Side-chain replacements in a nanobody against PhnA

The target is the bacterial protein PhnA: MVVKDSNGNQLNDGDSVSVIKDLSPKGAPTIKRGTKVKIRLTDNEEEVEGKVNGSMMVLRVEFLKKL

The starting nanobody, numbered sequentially along its chain, is: QVQLQESGGGLVQAGGSLRLSCAASGGTSSLRAMAWFRQAPGKAREFAAGIAVKNGATDYEDSVKGRFTISRDNAKNTMYLQMNSLKPEDTAVYYCAATRAYIDDDLSKESYYSYWGKGTQVTVSS

A model of the two together, with the target as the first chain:
């Protein structure tokens, strides 16, 4: 299983990524474009996990670019 | 991992009602949004209704507004679609979808949903 960012670049545990647009889900705070996140992989190639503002979150790889 | 199972589909006459259910298992506290998508014969799958898990905010495709009501029972981890005043054009396979991911406020984008049920057929006859 290979996990890739929004540009097709491979992601691995411990990589740093940037959020490529504001993420403003209904009923939750906004994660601003440019937010940096250190990630770990999951069992799902379309998602990663990372801590944002002290909380562990699931992020879709389509919203991320590898730094 | 999150698993989704739809039920409640069937054959109904135009003007009738059905209630679809989608039972979620395997990670109830991690879900952020759920939705119903539908695929009519020969057409692309399209959004019907969505619900934000945390605050219950909803969104609907225009052609179903006022006729369909999405809801969720948090204790049972089950989403429902109450479909009233059904029309032949509502005939489709209805899919339950869910995401754990932080997304934007657009519940309608199919690519945001990582977990999908197998679908349930709804057939509306004239």
């Amino acid at each position: 299983m290979v996990v890739k960012d929004s540009n097709g670049n491979q992601l691995n545990d411990g990589d740093s990524v940037s959020v490529i647009k504001d993420l403003s889900p209904k009923g939750a705070p906004t994660i601003k474009r440019g937010t940096k996140v250190k990630i770990r992989l999951t069992d799902n190639e379309e998602e990663v996990e990372g801590k944002v503002n002290g909380s562990m979150m699931v992020l879709r790889v389509e919203f991320l670019k590898k730094l | 991992q999150v698993q989704l199972q739809e039920s409640g589909g069937g054959l109904v006459q135009a003007g009738g009602s059905l209630r679809l259910s989608c039972a979620a298992s395997g990670g109830t506290s991690s879900l952020r949004a759920m939705a119903w998508f539908r695929q009519a014969p020969g057409k692309a799958r399209e959004f019907a209704a969505g619900i934000a898990v945390k605050n219950g905010a909803t969104d609907y495709e225009d052609s179903v507004k006022g006729r369909f009501t999405i809801s969720r029972d948090n204790a049972k981890n089950t989403m429902y679609l109450q479909m009233n005043s059904l029309k032949p054009e509502d005939t489709a396979v209805y899919y339950c979808a869910a995401t754990r991911a932080y997304i934007d406020d657009d519940l309608s984008k199919e690519s945001y949903y990582s977990y999908w049920g197998k679908g349930t057929q709804v057939t509306v006859s004239s």

Every structure and binding effect here is a computer prediction, not a measurement.

Problem. Binder Leu107, in the CDR3 loop, rests against target Lys26. Is the p.Leu107Phe mutant predicted to bind better or worse than the parent, meaning the best design so far?

Solution. Neither; predicted binding is about the same, so the parent stays. Phe107 also lies against Lys26, while a backbone hydrogen bond to target Ser24 moves from binder Asp105 to Ile103. Either hydrophobic side chain probably suits the lysine's hydrocarbon stem.

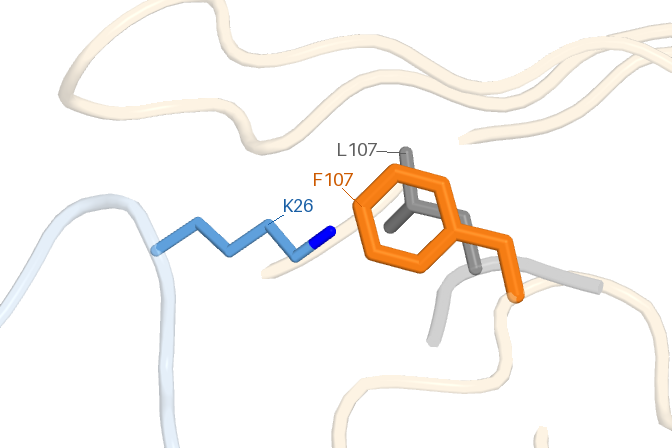
The replacement p.Leu107Phe beside target Lys26, with the old side chain gray, the new one orange and the target blue. Each close-up shows one of several predicted models, with close polar atoms joined by dashes; the text follows the consensus of the predictions, so the two can differ.

Problem. Does p.Leu107Gly, at that same contact with target Lys26, bring stronger predicted binding?

Solution. No, computed binding weakens. Gly107 makes no lasting contact, and a new salt bridge from binder Asp59 to Lys26 does not make up the difference. Position 107 appears to need some bulk, and glycine may also loosen the loop.

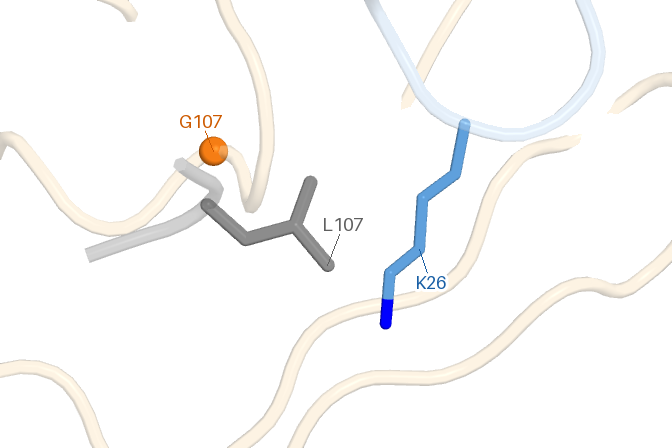
The replacement p.Leu107Gly beside target Lys26.

Problem. Binder Lys109 sits near another positive charge, target Lys21. Does the p.Lys109Val mutant hold the target more tightly in the model?

Solution. Seemingly not; its predicted grip loosens greatly, and no reliable bound arrangement emerges. Removing a repulsion would ordinarily help, so the contacts do not explain this loss.

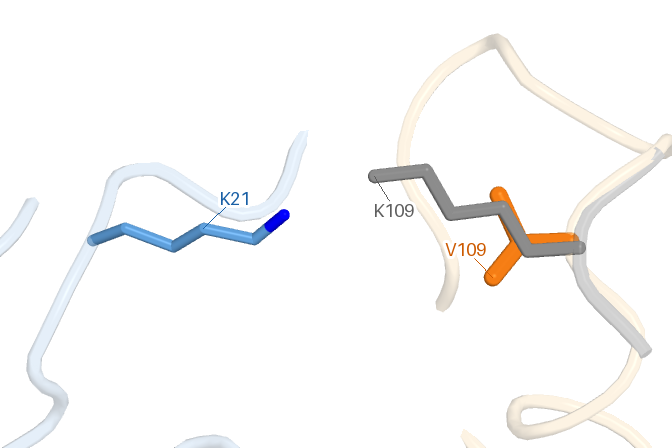
The p.Lys109Val mutant laid onto the parent's pose, with target Lys21.

Problem. Binder Lys109 lies near target Lys21, while binder Ser111 hydrogen-bonds to target Glu62 and, through its backbone, to target Arg60. Should p.Lys109Glu with p.Ser111Trp be expected to bind better or worse?

Solution. Far worse; predicted binding drops, and the nanobody cannot be placed with confidence. Tryptophan may crowd the site, or losing Lys109 may again be costly, but the two effects cannot be separated.

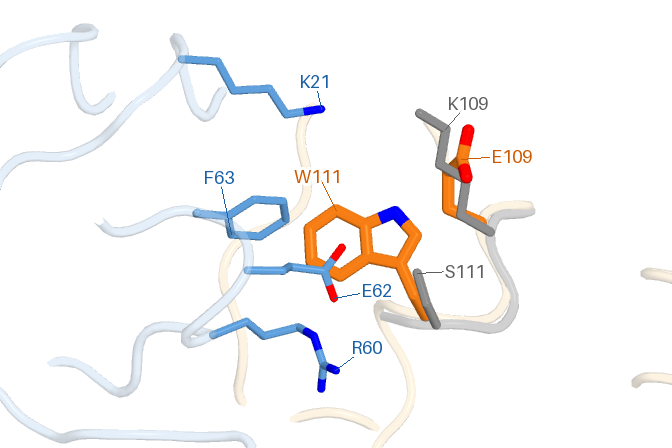
The replacements p.Lys109Glu and p.Ser111Trp laid onto the parent's pose, with target Lys21, Arg60, Glu62 and Phe63.

Problem. Binder Tyr112 hydrogen-bonds to target Lys21 and lies against target Arg60, Glu62 and Phe63. Does p.Tyr112Arg strengthen predicted binding?

Solution. No, modelled binding weakens, and the binding geometry becomes uncertain. Arginine could in principle pair with Glu62, but it probably misses the ring's packing and brings unwelcome positive charge near Lys21 and Arg60.

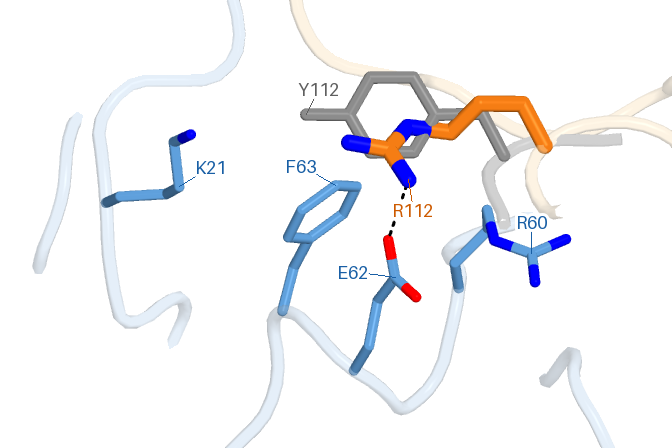
The replacement p.Tyr112Arg among target Lys21, Arg60, Glu62 and Phe63.

Problem. Binder Ser111 forms hydrogen bonds with target Arg60 and Glu62. Is the p.Ser111Lys mutant expected to hold on more tightly?

Solution. Seemingly not; its computed grip stays similar, and serine is kept. Lys111 retains the backbone bond to Arg60 and leans on Glu62, forming a salt bridge. The cost of desolvating and ordering a long side chain may cancel that attraction.

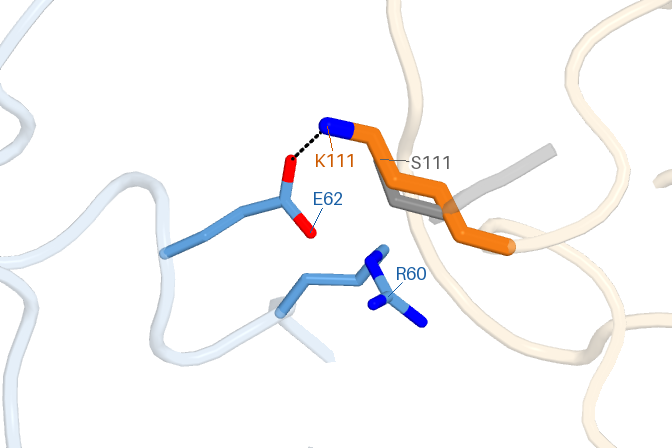
The replacement p.Ser111Lys beside target Arg60 and Glu62.

Problem. The replacement p.Tyr112Leu changes the binder residue touching target Lys21, Arg60, Glu62 and Phe63. Is predicted binding better or worse?

Solution. Much worse; predicted binding falls, with no trustworthy model of the complex. Hydrophobicity alone seems insufficient here, perhaps because branched leucine cannot offer Arg60 and Phe63 a flat aromatic face.

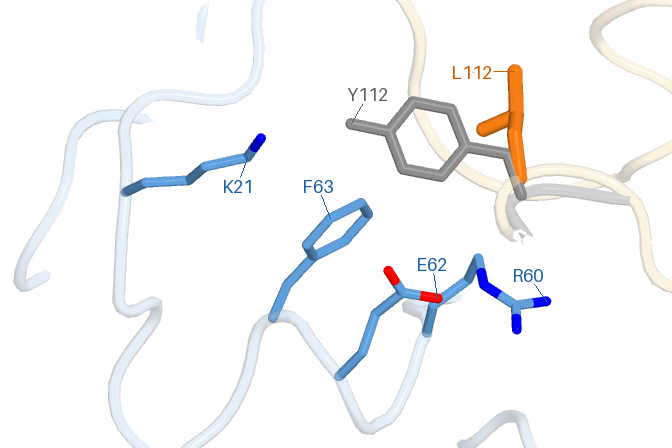
The p.Tyr112Leu mutant laid onto the parent's pose, with target Lys21, Arg60, Glu62 and Phe63.

Problem. Binder Asp104 forms a salt bridge with target Lys21. Does p.Asp104Glu produce stronger computed binding?

Solution. No, computed binding weakens sharply, and the nanobody's placement is unresolved. Glutamate keeps the charge but is one methylene longer, which suggests that this site depends on reach and shape as well as charge.

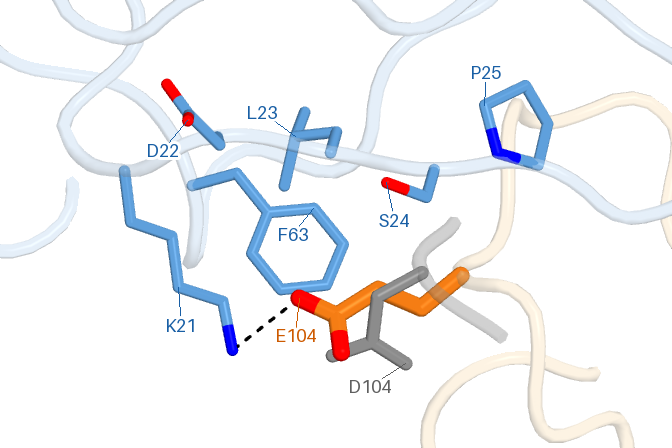
The replacement p.Asp104Glu with target Lys21 through Pro25 and Phe63.

Problem. Binder Asp105 shares a backbone hydrogen bond with target Ser24, and binder Tyr115 only grazes target Asn44 and Glu47. Do p.Asp105Ser and p.Tyr115Leu together tighten the modelled hold?

Solution. Seemingly not; the predicted grip is similar, and neither replacement is kept. Ser105 preserves the bond, while Leu115 has no consistent contact. The pair is probably tolerated because the bond uses only main-chain atoms and Tyr115 is peripheral.

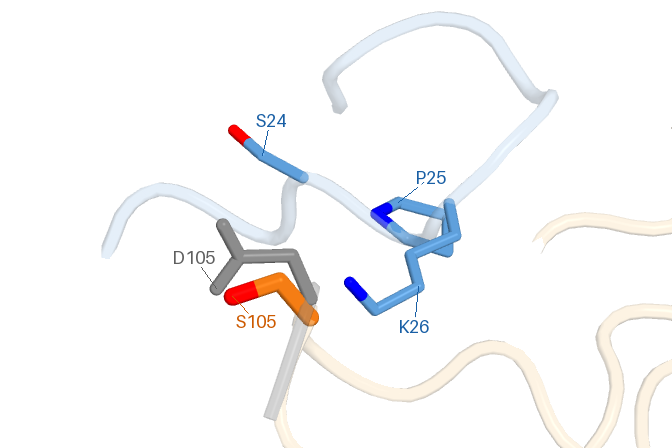
The replacement p.Asp105Ser beside target Ser24, Pro25 and Lys26.

Problem. The parent is still the starting nanobody, whose Ser111 bonds to target Arg60 and Glu62. Should someone ordering the p.Ser111His mutant expect better or worse binding?

Solution. Better; predicted binding improves, and this mutant becomes the parent. His111 keeps both hydrogen bonds. Elsewhere, binder Ala52 meets target Pro25, binder Asn55 bonds to the backbone of target Lys26, and binder Tyr102 trades target Pro25, Ala28 and Pro29 for Leu23. Histidine may meet Glu62 with better geometry, although the gain could also come from those distant shifts.

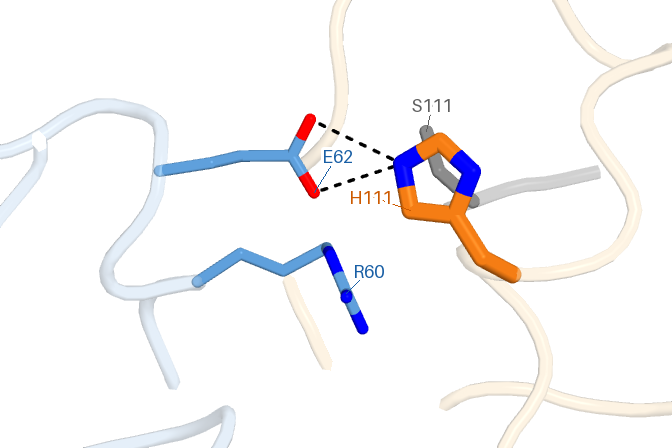
The replacement p.Ser111His beside target Arg60 and Glu62.

Problem. In this parent, binder Ile103 shares a backbone hydrogen bond with target Ser24. Does p.Ile103Glu lead to stronger predicted binding?

Solution. No, it is predicted to be far weaker. Glu103 only brushes target Leu23, Ser24, Pro25 and Phe63, and the bond to Ser24 disappears, as does the one from binder Asn55 to target Lys26. A charge is probably poorly accommodated beside these mostly nonpolar residues.

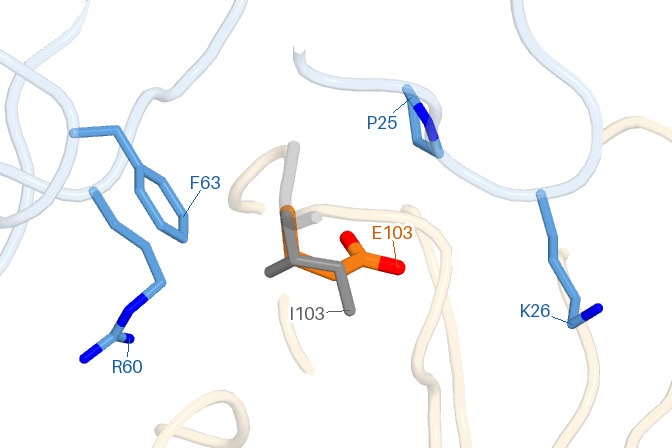
The replacement p.Ile103Glu with target Pro25, Lys26, Arg60 and Phe63.

Problem. Binder Asn55, in CDR2, bonds to the backbone of target Lys26, and binder Tyr112 now rests on target Arg60 and Phe63. Does combining p.Asn55Asp and p.Tyr112Asn give a tighter computed hold?

Solution. Seemingly not; the computed grip loosens severely, leaving no dependable structure to inspect. Loss of the aromatic ring would fit the earlier mutants at 112, but Asp55 may contribute too.

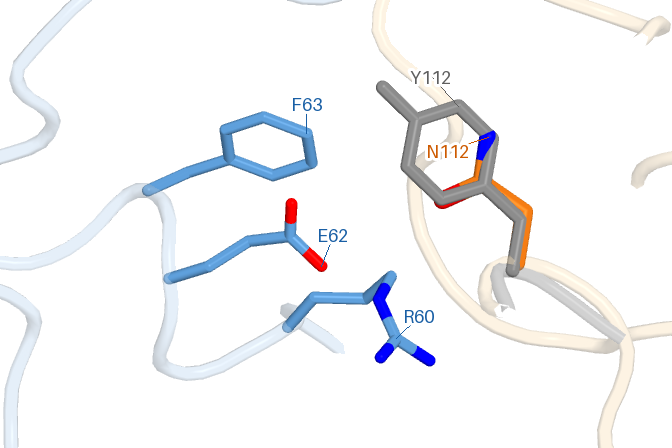
The replacement p.Tyr112Asn laid onto the parent's pose, with target Arg60, Glu62 and Phe63.

Problem. With His111 as its neighbor, binder Tyr112 contacts target Arg60 and Phe63. Is p.Tyr112Arg predicted to bind better or worse in this setting?

Solution. Far worse; predicted binding drops steeply, again without a convincing bound position. Arginine loses on both parents, which supports the inference that this patch favors an aromatic ring.

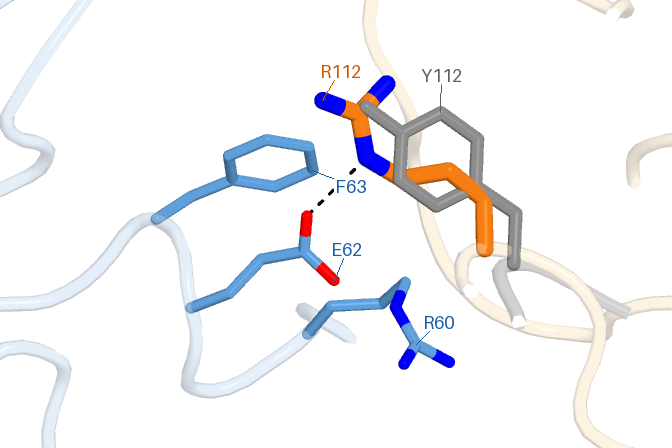
The replacement p.Tyr112Arg beside target Arg60, Glu62 and Phe63.

Problem. Binder Ala33, in CDR1, has no persistent target contact, while binder Asn55 bonds to the backbone of target Lys26. Do p.Ala33Val and p.Asn55Ser together strengthen modelled binding?

Solution. Yes, stronger binding is predicted, and both join His111 in the parent. Ser55 gives up the hydrogen bond and settles against target Gly27, Val33 still lacks a regular contact, and binder Tyr102 regains target Pro25 and Pro29. Small serine may fit the target loop better, or valine may brace the binder from within; neither is tested alone.

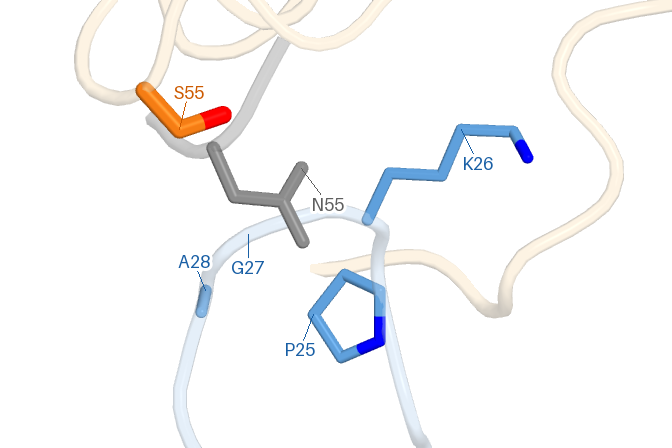
The replacement p.Asn55Ser beside target Pro25, Lys26, Gly27 and Ala28.

Problem. Binder Tyr102 lies against target Pro25, Ala28, Ile31 and Met57, hydrogen-bonds to the backbone of target Pro29, and pairs backbone to backbone with target Val58. Is the p.Tyr102Val mutant predicted to hold on more tightly?

Solution. Seemingly yes; the modelled grip tightens, and Val102 is carried forward. It keeps the Val58 bond and nestles against target Ile31, Met57 and Leu59, while binder Ala101 gains contact with target Glu47. Valine favors extended backbones, so it plausibly suits pairing with this target strand while fitting the hydrophobic patch alongside.

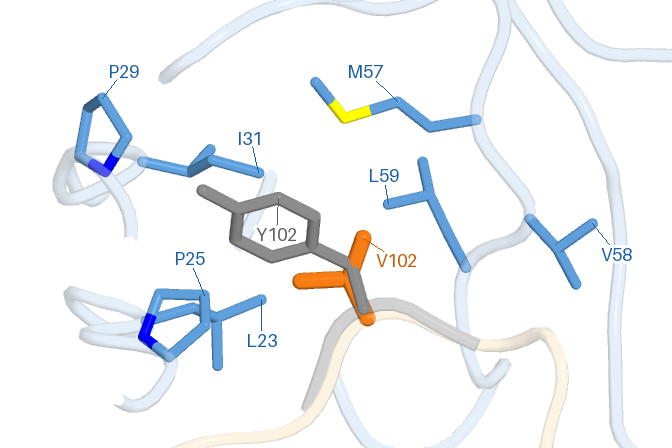
The replacement p.Tyr102Val among target Leu23, Pro25, Pro29, Ile31, Met57, Val58 and Leu59.

Problem. Binder Ile103 now only skims target Ser24, Pro25, Arg60 and Phe63. Is the p.Ile103Pro mutant expected to bind better or worse?

Solution. Much worse; computed binding falls. Pro103 presses on target Pro25 and its neighbors gain some packing, but binder Asp105 loses its backbone bond to target Ser24, and binder Leu107 leaves target Lys26. Proline restricts the backbone and lacks an amide hydrogen, so it probably distorts the loop.

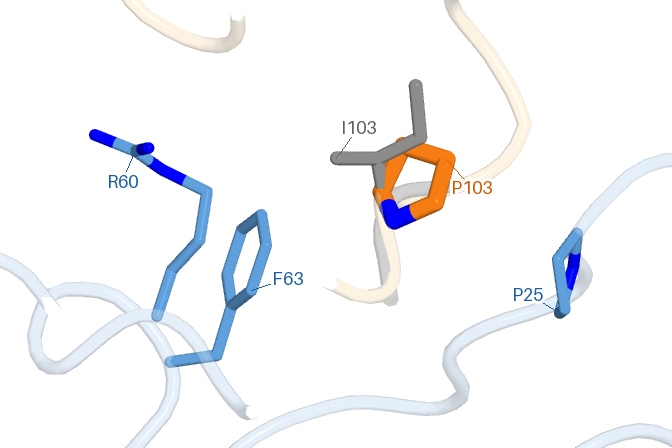
The replacement p.Ile103Pro with target Pro25, Arg60 and Phe63.

Problem. Binder Asp104 still forms its salt bridge with target Lys21. Does p.Asp104Phe bring stronger predicted binding?

Solution. No, predicted binding weakens greatly, and no credible complex is found. Phenylalanine cannot make the salt bridge and, like glutamate, is larger than aspartate. Both results point to a need for a short acidic side chain.

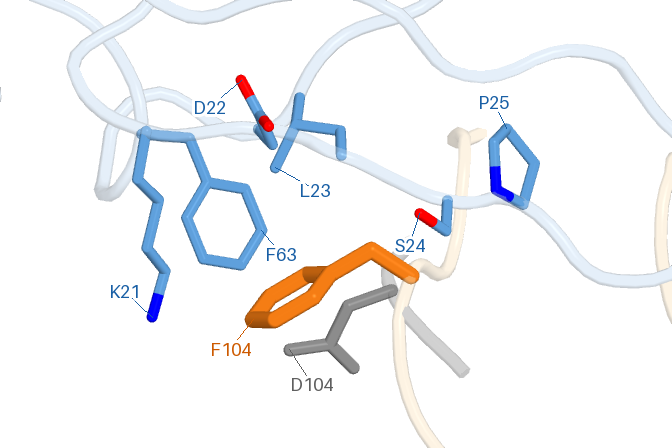
The replacement p.Asp104Phe with target Lys21 through Pro25 and Phe63.

Problem. Binder His111 hydrogen-bonds to target Glu62 and, through its backbone, to target Arg60. Does the p.His111Glu mutant grip more tightly in the model?

Solution. Seemingly not; its predicted grip loosens, so histidine stays. Glu111 retains the backbone bond to Arg60 but loses the bond to Glu62. Serine, lysine and histidine can all donate a hydrogen bond to that carboxylate, whereas glutamate probably repels it.

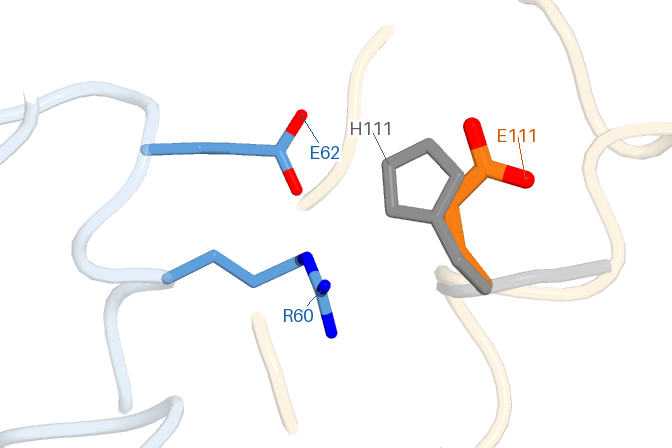
The replacement p.His111Glu beside target Arg60 and Glu62.

The best design overall carries p.Ala33Val, p.Asn55Ser, p.Tyr102Val and p.Ser111His. It is predicted to bind far better than the starting nanobody, and its interface is modelled with confidence.

Its sequence is: QVQLQESGGGLVQAGGSLRLSCAASGGTSSLRVMAWFRQAPGKAREFAAGIAVKSGATDYEDSVKGRFTISRDNAKNTMYLQMNSLKPEDTAVYYCAATRAVIDDDLSKEHYYSYWGKGTQVTVSS

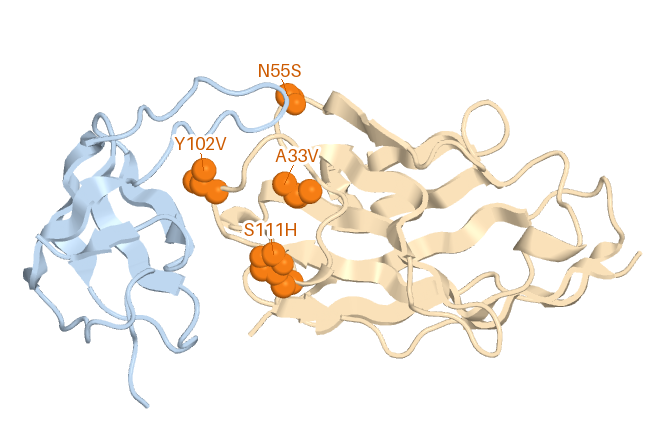
The whole final complex, with the target pale blue, the binder pale orange and the side chains that differ from the start as orange spheres.

Against PhnA, the predictions favor an interface carried mainly by CDR3, with backbone hydrogen bonds from binder positions 102, 105 and 111 to target Val58, Ser24 and Arg60, respectively. They favor compact, hydrophobic valine at 102 for target Ile31, Met57 and Leu59, and aspartate at 104 for target Lys21. Position 107 appears to need leucine or phenylalanine against target Lys26, position 111 a hydrogen-bond donor for target Glu62, preferably histidine, and position 112 tyrosine against target Arg60 and Phe63. Binder Val33 and Ser55 are favored as a pair. Binder Arg100 forms salt bridges with target Asp43 and Glu47 in the final model, though no mutant tests its importance.

The predictions also favor keeping binder Ile103 and Lys109, whose contacts alone would not suggest their value. They argue against glutamate or proline at 103, a larger side chain at 104, glycine at 107, a negative charge at 111 and loss of the aromatic ring at 112.